# Mutations in a minibinder against a Eubacteriales nucleotidyltransferase domain

The target was a nucleotidyltransferase domain-containing protein from Eubacteriales, possibly a single domain of it.

Target sequence: MEFDEVILLEKIIEYIKQKYNPLSIILYGSYANGTNNLNSDFDALVISYDHEQFHDTSFVNDIQLDVFVYPASYFDGEFDCNNLY

Starting binder: SPSYHIYVAPGLSGKPRLVKAVRLESKKGKKALLNIFAFENGKTVAFLPLSKDVSEEEREELLEKAIEAIREVFEDEEEAEEAIRMLREIFRR

The two are predicted to dock like this:
Amino acid sequence: MEFDEVILLEKIIEYIKQKYNPLSIILYGSYANGTNNLNSDFDALVISYDHEQFHDTSFVNDIQLDVFVYPASYFDGEFDCNNLY
Amino acid sequence: SPSYHIYVAPGLSGKPRLVKAVRLESKKGKKALLNIFAFENGKTVAFLPLSKDVSEEEREELLEKAIEAIREVFEDEEEAEEAIRMLREIFRR
Repeated sequence: MEFDEVILLEKIIEYIKQKYNPLSIILYGSYANGTNNLNSDFDALVISYDHEQFHDTSFVNDIQLDVFVYPASYFDGEFDCNNLY
Repeated sequence: SPSYHIYVAPGLSGKPRLVKAVRLESKKGKKALLNIFAFENGKTVAFLPLSKDVSEEEREELLEKAIEAIREVFEDEEEAEEAIRMLREIFRR
């Protein structure tokens, strides 16, 4: 991973930390495989302590996010999977 | 220890869709939800997020229950064992 890519990834992770107070971040897609290019979305699944279910497609430092957020509270009780997505 | 975990999951791509959730409970009554996601690239994976206040003993117990549930839910044994391997890797980080 290039030095500039490490710095860019850190900025995206900091954005996720600040906005979502995550329990976990699952990085997948081209960034996880090392096949990313200038047009690649940043793909992640985020389990958040504080945030409702959300699909974040914002730009962070010129990288398009494709981040799916799930609240951690879904994991403390019963829920109906038909109410997701 | 950190307040959150980052996992790198190669081989998954596209939009995740929650397919199934399996309710688990430890002997002491700690509840957890095993989540099974299908990704657009045809991969189906399982995650077991637990809050950081779950004891190590209960984490291990819930992991074993999750593994048993995966074997029961997945029809394809090879797919089940792959999901278990990924779950163990993610869970230990």

Every structure and binding effect below was computed, not measured, and is at best a reasonable guess.

## Step 1: P16->Y

Upon the mutation P16->Y in the binder's second strand, the complex was predicted to form less readily. The proline had rested against target Y28 and F68, whereas the tyrosine variant could not be placed on the target with confidence. A large aromatic ring may not have fitted where the compact proline sat. The starting design remained the running best.

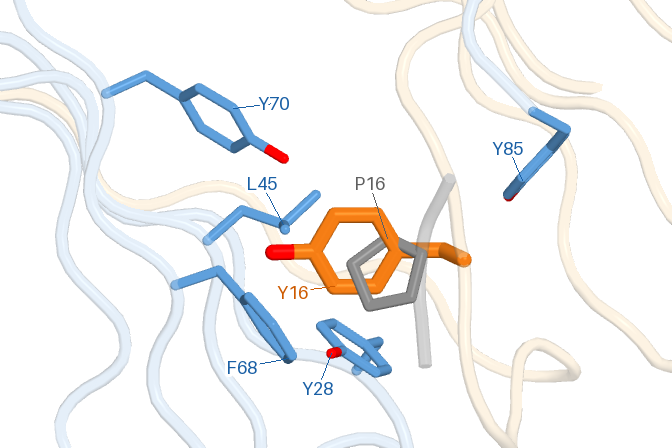
Binder P16->Y near target Y28, L45, F68 and Y70, with the old side chain in gray, the new one in orange and target residues in blue. These views use one predicted model apiece and draw its polar contacts as dashes; only those that persist from model to model count as bonds in the text.

## Step 2: V19->E

After V19->E, also in the second strand, the modelled binder held the target more tightly than the running best did. The valine had made no lasting contact, and the glutamate only grazed Y85, the last residue of the target chain. So faint a contact did not explain the gain. E19 was carried forward.

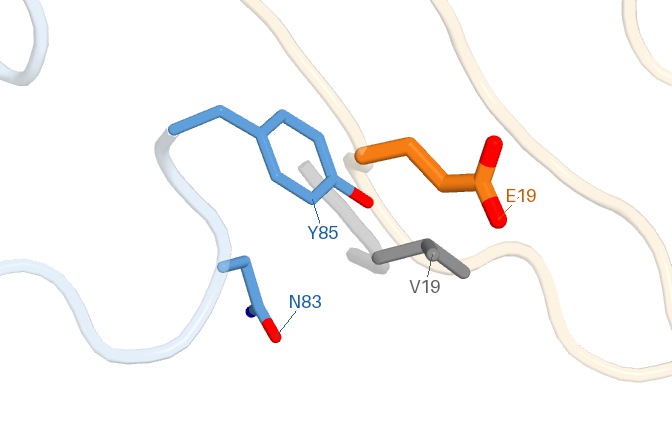
Binder V19->E with target N83 and Y85.

## Step 3: K15->R

The next mutation was K15->R, in the loop before the second strand, and predicted affinity was neither raised nor lowered. Arginine lay against target F68 as lysine had, and binder P16 gained contact with target L45. Both side chains have a long aliphatic stem that can cover an aromatic ring, which probably made them interchangeable. K15 stayed.

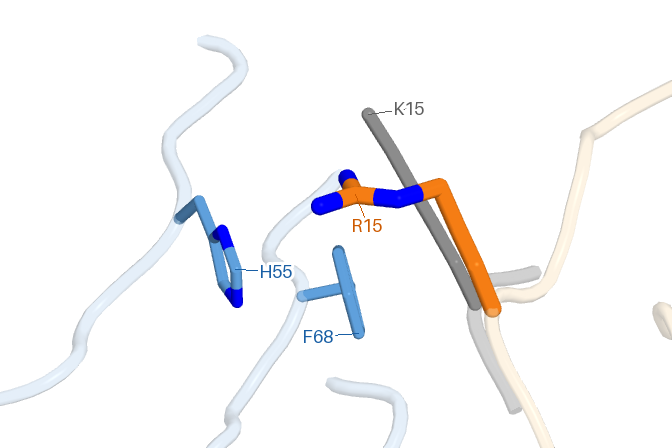
Binder K15->R with target H55 and F68.

## Step 4: K20->H

With K20->H in the second strand, binding was expected to be poorer than for the running best. The lysine had leaned on target Y85, but histidine found no stable partner. Its shorter, stiffer side chain probably could not reach the tyrosine in the same way. The mutation was dropped.

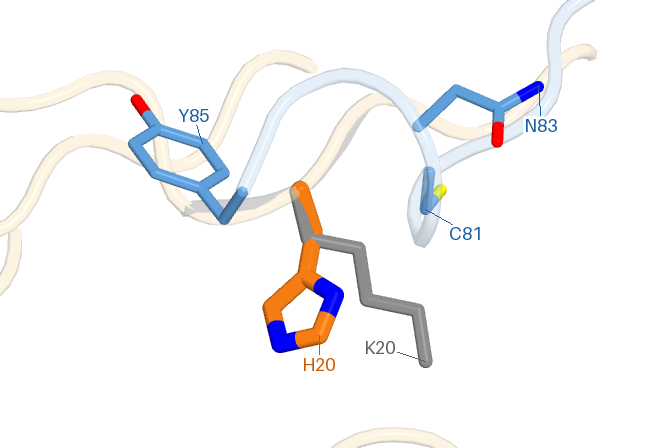
Binder K20->H with target C81, N83 and Y85.

## Step 5: P49->N

Carrying P49->N in its fourth strand, the binder formed a stronger predicted interaction than the running best. The proline had sat against target L23 and I47. Asparagine kept those contacts, reached target F75 and hydrogen-bonded to target S24, while binder L18 lost touch with F75. The gain plausibly came from a small amide pairing with the serine without giving up the surrounding packing. N49 joined E19 in the running best.

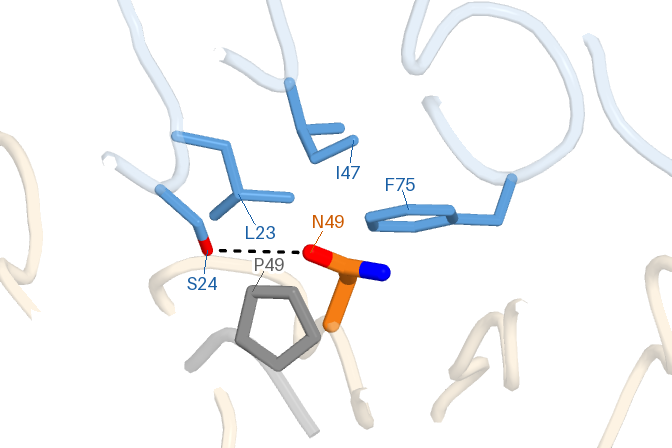
Binder P49->N with target L23, S24, I47 and F75.

## Step 6: N35->W

Upon N35->W in the third strand, the modelled complex formed about as readily as that of the running best. Asparagine had only brushed target I47, while tryptophan settled against both I47 and Y70. However, the binder shifted on the target, and its F47 lost contact with target L45. The new packing may simply have offset what the bulky ring displaced. N35 was retained.

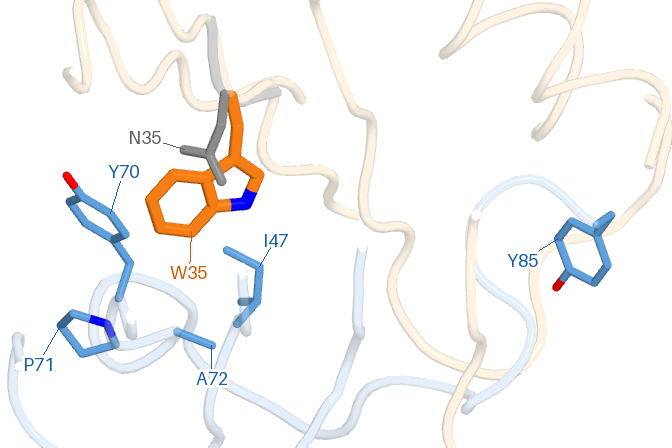
Binder N35->W with target I47, Y70, P71, A72 and Y85.

## Step 7: P16->I

After P16->I, the binder was predicted to hold the target far more loosely than the running best did. Proline had contacted target F68, but isoleucine met target L45 instead, and the binder moved. In the preceding loop, P10 gained contact with target N33, G11 lost its backbone hydrogen bond to that residue, and K15 came off target F68.

Together with the tyrosine result, this suggested that a larger hydrophobic side chain could not replace proline's compact shape and backbone restraint. P16 was kept.

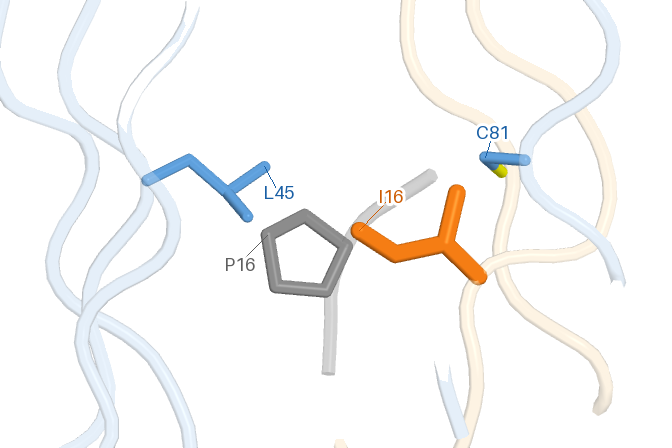
Binder P16->I with target L45 and C81, the old binder overlaid on the new pose.

## Step 8: R23->I

Next came R23->I in the second strand, which left predicted affinity about level with the running best. Arginine had rested on target F79, which the shorter isoleucine scarcely reached.

As the binder repositioned, its S3 backbone gained a hydrogen bond to target Y49, its P10 met target N33, and its N35 met target I47. Binder G11 lost its bond to N33, and binder F47 left target L45. These changes apparently balanced out, and R23 stayed.

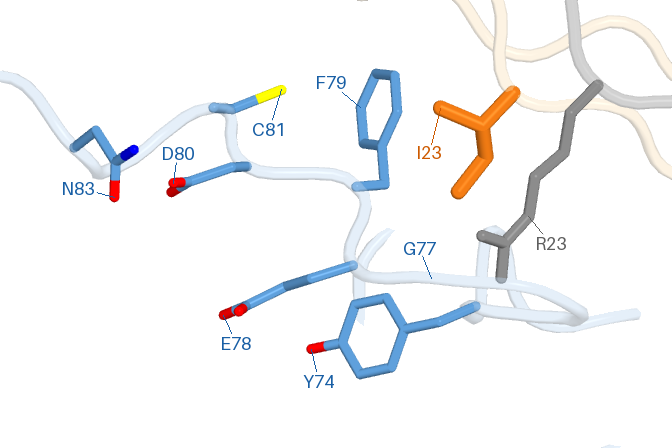
Binder R23->I with target Y74, F79 and nearby residues.

## Step 9: A32->N

With A32->N in the third strand, computed binding was poorer. Alanine had lightly touched target F75, and asparagine made no persistent contact. Binder N35 picked up F75 and binder P10 met target N33, but the G11 backbone bond to N33 disappeared.

Asparagine generally suits strands poorly and may have disturbed the binder's sheet, though the contacts did not establish a cause. The mutation was not adopted.

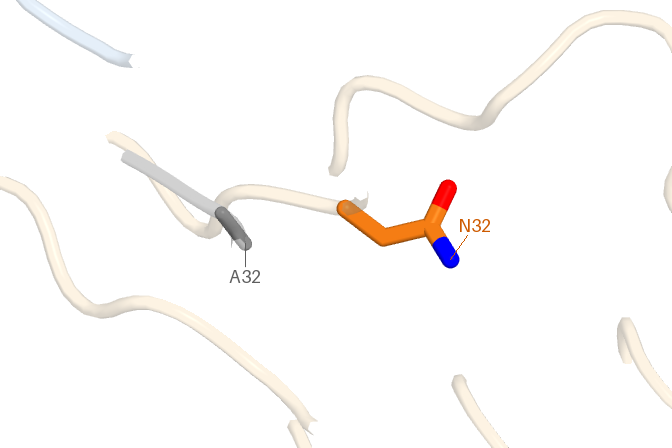
Binder A32->N, with no target residue near enough to be drawn.

## Step 10: F39->Q

Carrying F39->Q in the third strand, the binder made a weaker predicted interaction than the running best. Phenylalanine had lain against target Y28, whereas glutamine held no contact. Backbone hydrogen bonds from binder G11 to target N33 and from binder L12 to target G29 were also lost. The aromatic pairing probably helped seat that loop in a way a flexible, polar side chain could not. F39 remained.

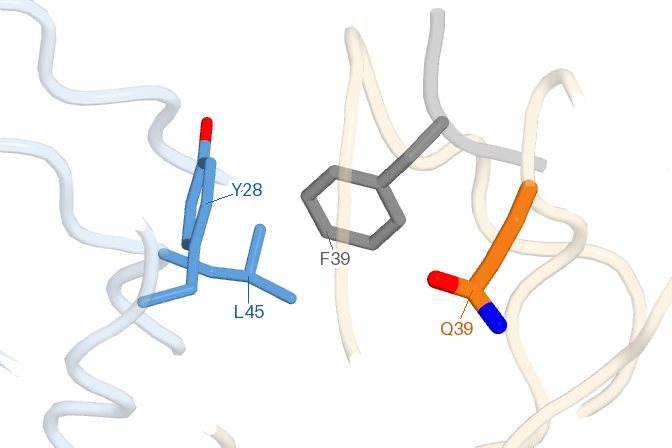
Binder F39->Q with target Y28 and L45.

## Step 11: F37->L

Upon F37->L, in the same strand, the complex was predicted to form far less readily. Phenylalanine had bridged target L45 and Y70, and with leucine no reliable binding arrangement emerged. Since leucine is also hydrophobic, the site seemed to need the reach and flat face of the ring. The running best kept F37.

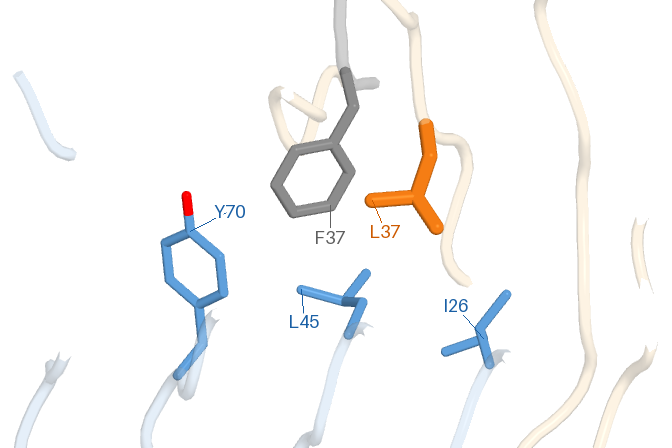
Binder F37->L with target I26, L45 and Y70.

## Step 12: L50->P

After L50->P in the fourth strand, the modelled binder held the target far more tightly than the running best did. Leucine had skimmed target L23 and F75, and proline skimmed only L23. In the first strand, binder H5 gained contact with target S24, while binder I6 came away from target I13 and I25.

Direct contacts could not account for so large a gain. Proline may instead have fixed the backbone next to N49 in a favorable shape. P50 was carried forward with E19 and N49.

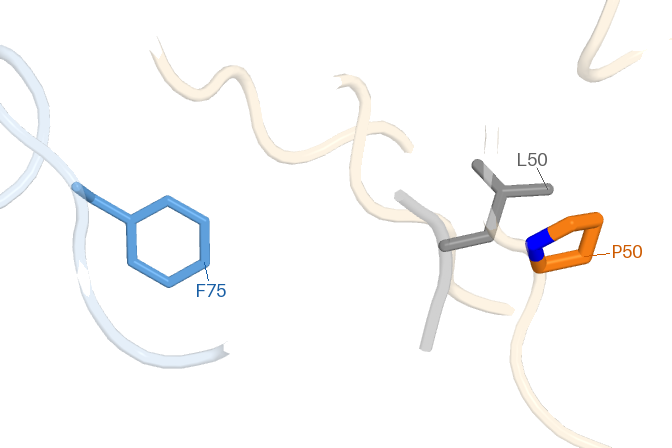
Binder L50->P with target F75.

## Step 13: K15->R

K15->R was tried again, now with N49 and P50 present, and predicted affinity was about equal to that of the running best. Either side chain rested on target F68, and no other contacts changed. This supported the idea that the two long, basic residues did the same job. Lysine was left in place.

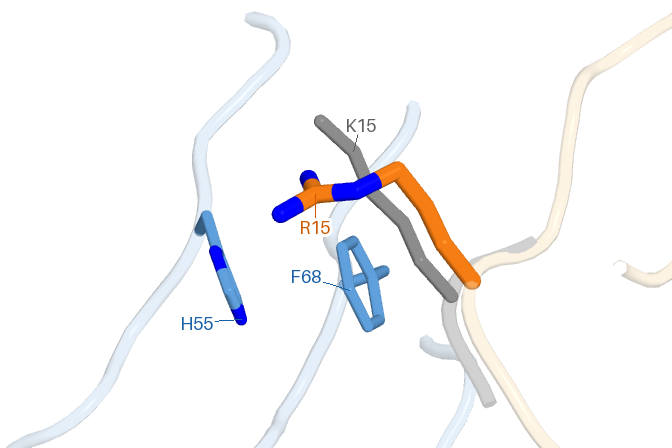
Binder K15->R in the P50 background, with target H55 and F68.

## Step 14: A9->I

With A9->I in the first strand, binding was expected to be far poorer. Isoleucine preserved alanine's backbone hydrogen bonding to target L27 and added contact with target I26. Binder Y4 and V8 also gained contacts, with target L23 and L27 respectively.

However, binder H5 left target S24, binder N49 lost its hydrogen bond to S24, and the binder's P16 backbone lost its bond to target Y70. The branched side chain probably acted as a wedge, adding local packing at the expense of the wider fit. A9 was retained.

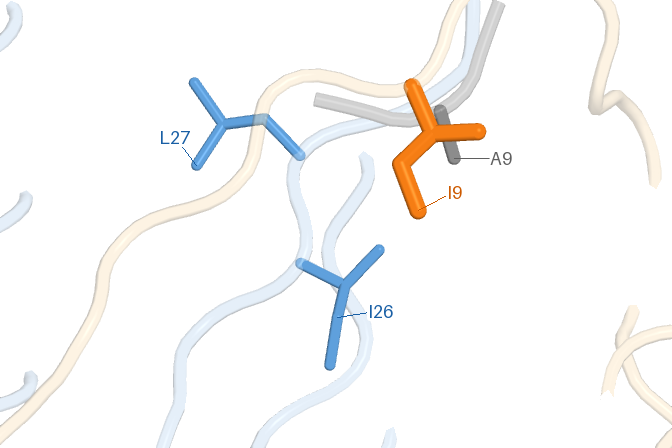
Binder A9->I with target I26 and L27.

## Step 15: F47->I

Carrying F47->I in the fourth strand, the binder had a weaker computed interaction than the running best. Phenylalanine had spanned target I26 and L45, but isoleucine reached only I26. Binder Y4, Y7 and N35 gained contacts with target L23, S24 and I47, respectively, without making up the loss. The smaller side chain likely left this hydrophobic patch underfilled, and the mutation was set aside.

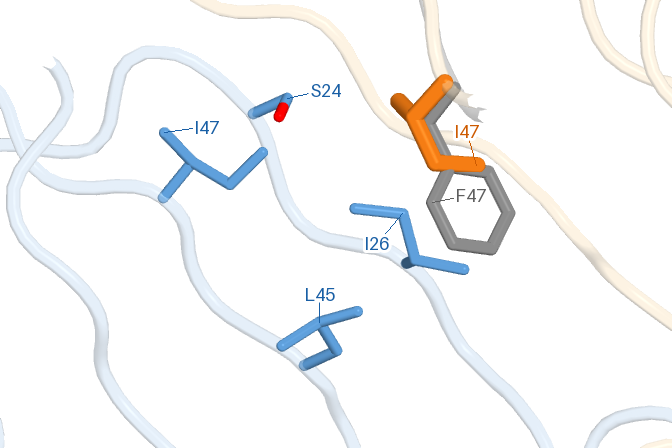
Binder F47->I with target S24, I26, L45 and I47.

## Step 16: P50->K

Upon P50->K, the complex was predicted to form far less readily than that of the running best. A glancing contact with target L23 gave way to one with target F75, and the binder shifted. Its I6 returned to target I13 and I25, and its Y4 met L23, but its H5 left target S24 and its G11 lost the bond to target N33.

Leucine and lysine had both fared much worse than proline while hardly touching the target, which again pointed to backbone shape. P50 stayed.

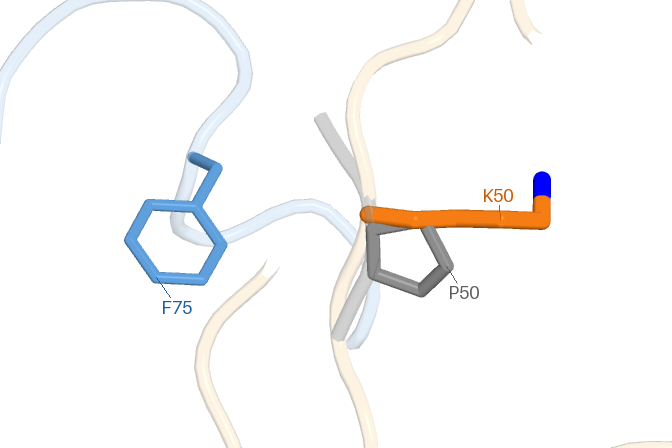
Binder P50->K with target F75, the old binder overlaid on the new pose.

## Step 17: R17->Q

After R17->Q in the second strand, the binder was predicted to hold the target about as tightly as the running best did. Both residues made only marginal contact with target Y70, so the positive charge appeared to contribute little. R17 was kept.

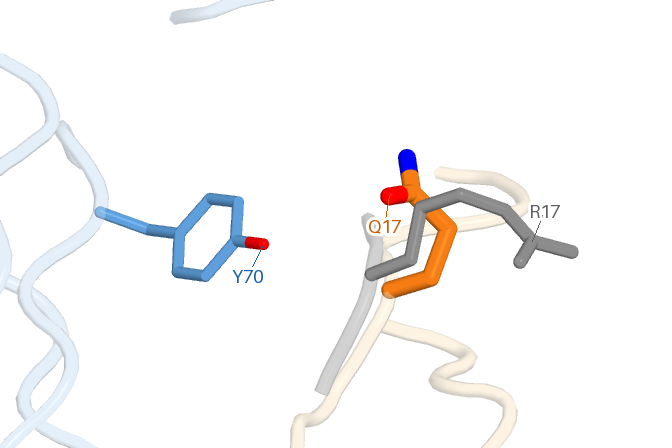
Binder R17->Q with target Y70.

## The best design and what the predictions favor

The best design combined V19->E, P49->N and L50->P. It was predicted to bind far better than the starting design, with a confidently modelled interface.

Final binder: SPSYHIYVAPGLSGKPRLEKAVRLESKKGKKALLNIFAFENGKTVAFLNPSKDVSEEEREELLEKAIEAIREVFEDEEEAEEAIRMLREIFRR

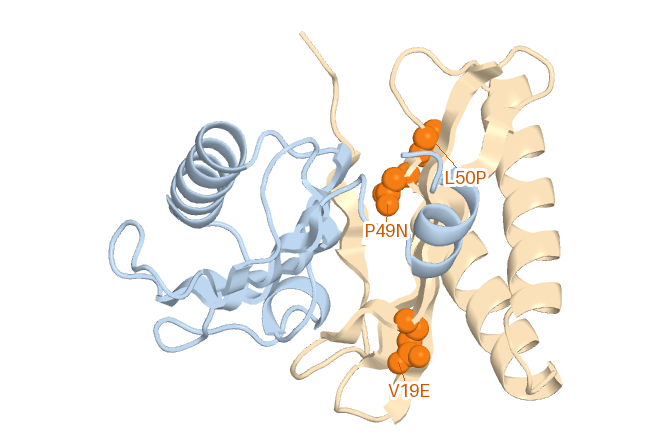
The final complex, with the target in pale blue, the binder in pale orange and side chains that differ from the start as orange spheres.

The predictions favored a binder that extended the target's sheet. Binder H5, Y7 and A9 paired through their backbones with target L23, I25 and L27, and position 9 did much better small than branched. The following loop, through G11, L12 and G14, hydrogen-bonded to target N33, G29 and Y28.

Across the face of the target's sheet, the predictions favored aromatic rings: binder F37 on target L45, I47 and Y70, binder F47 on target I26 and L45, and binder F39 on target Y28. They also favored a small amide at binder position 49 to bond with target S24, and proline at 16 and 50. At the margins, binder E19, K20 and A32 beat the alternatives tried, while positions 15, 17, 23 and 35 tolerated change without gain.

The changes to avoid, by these predictions, were replacing the phenylalanines with smaller or polar residues, removing the prolines at 16 or 50, and adding bulk at position 9, where extra packing came at the cost of hydrogen bonds elsewhere.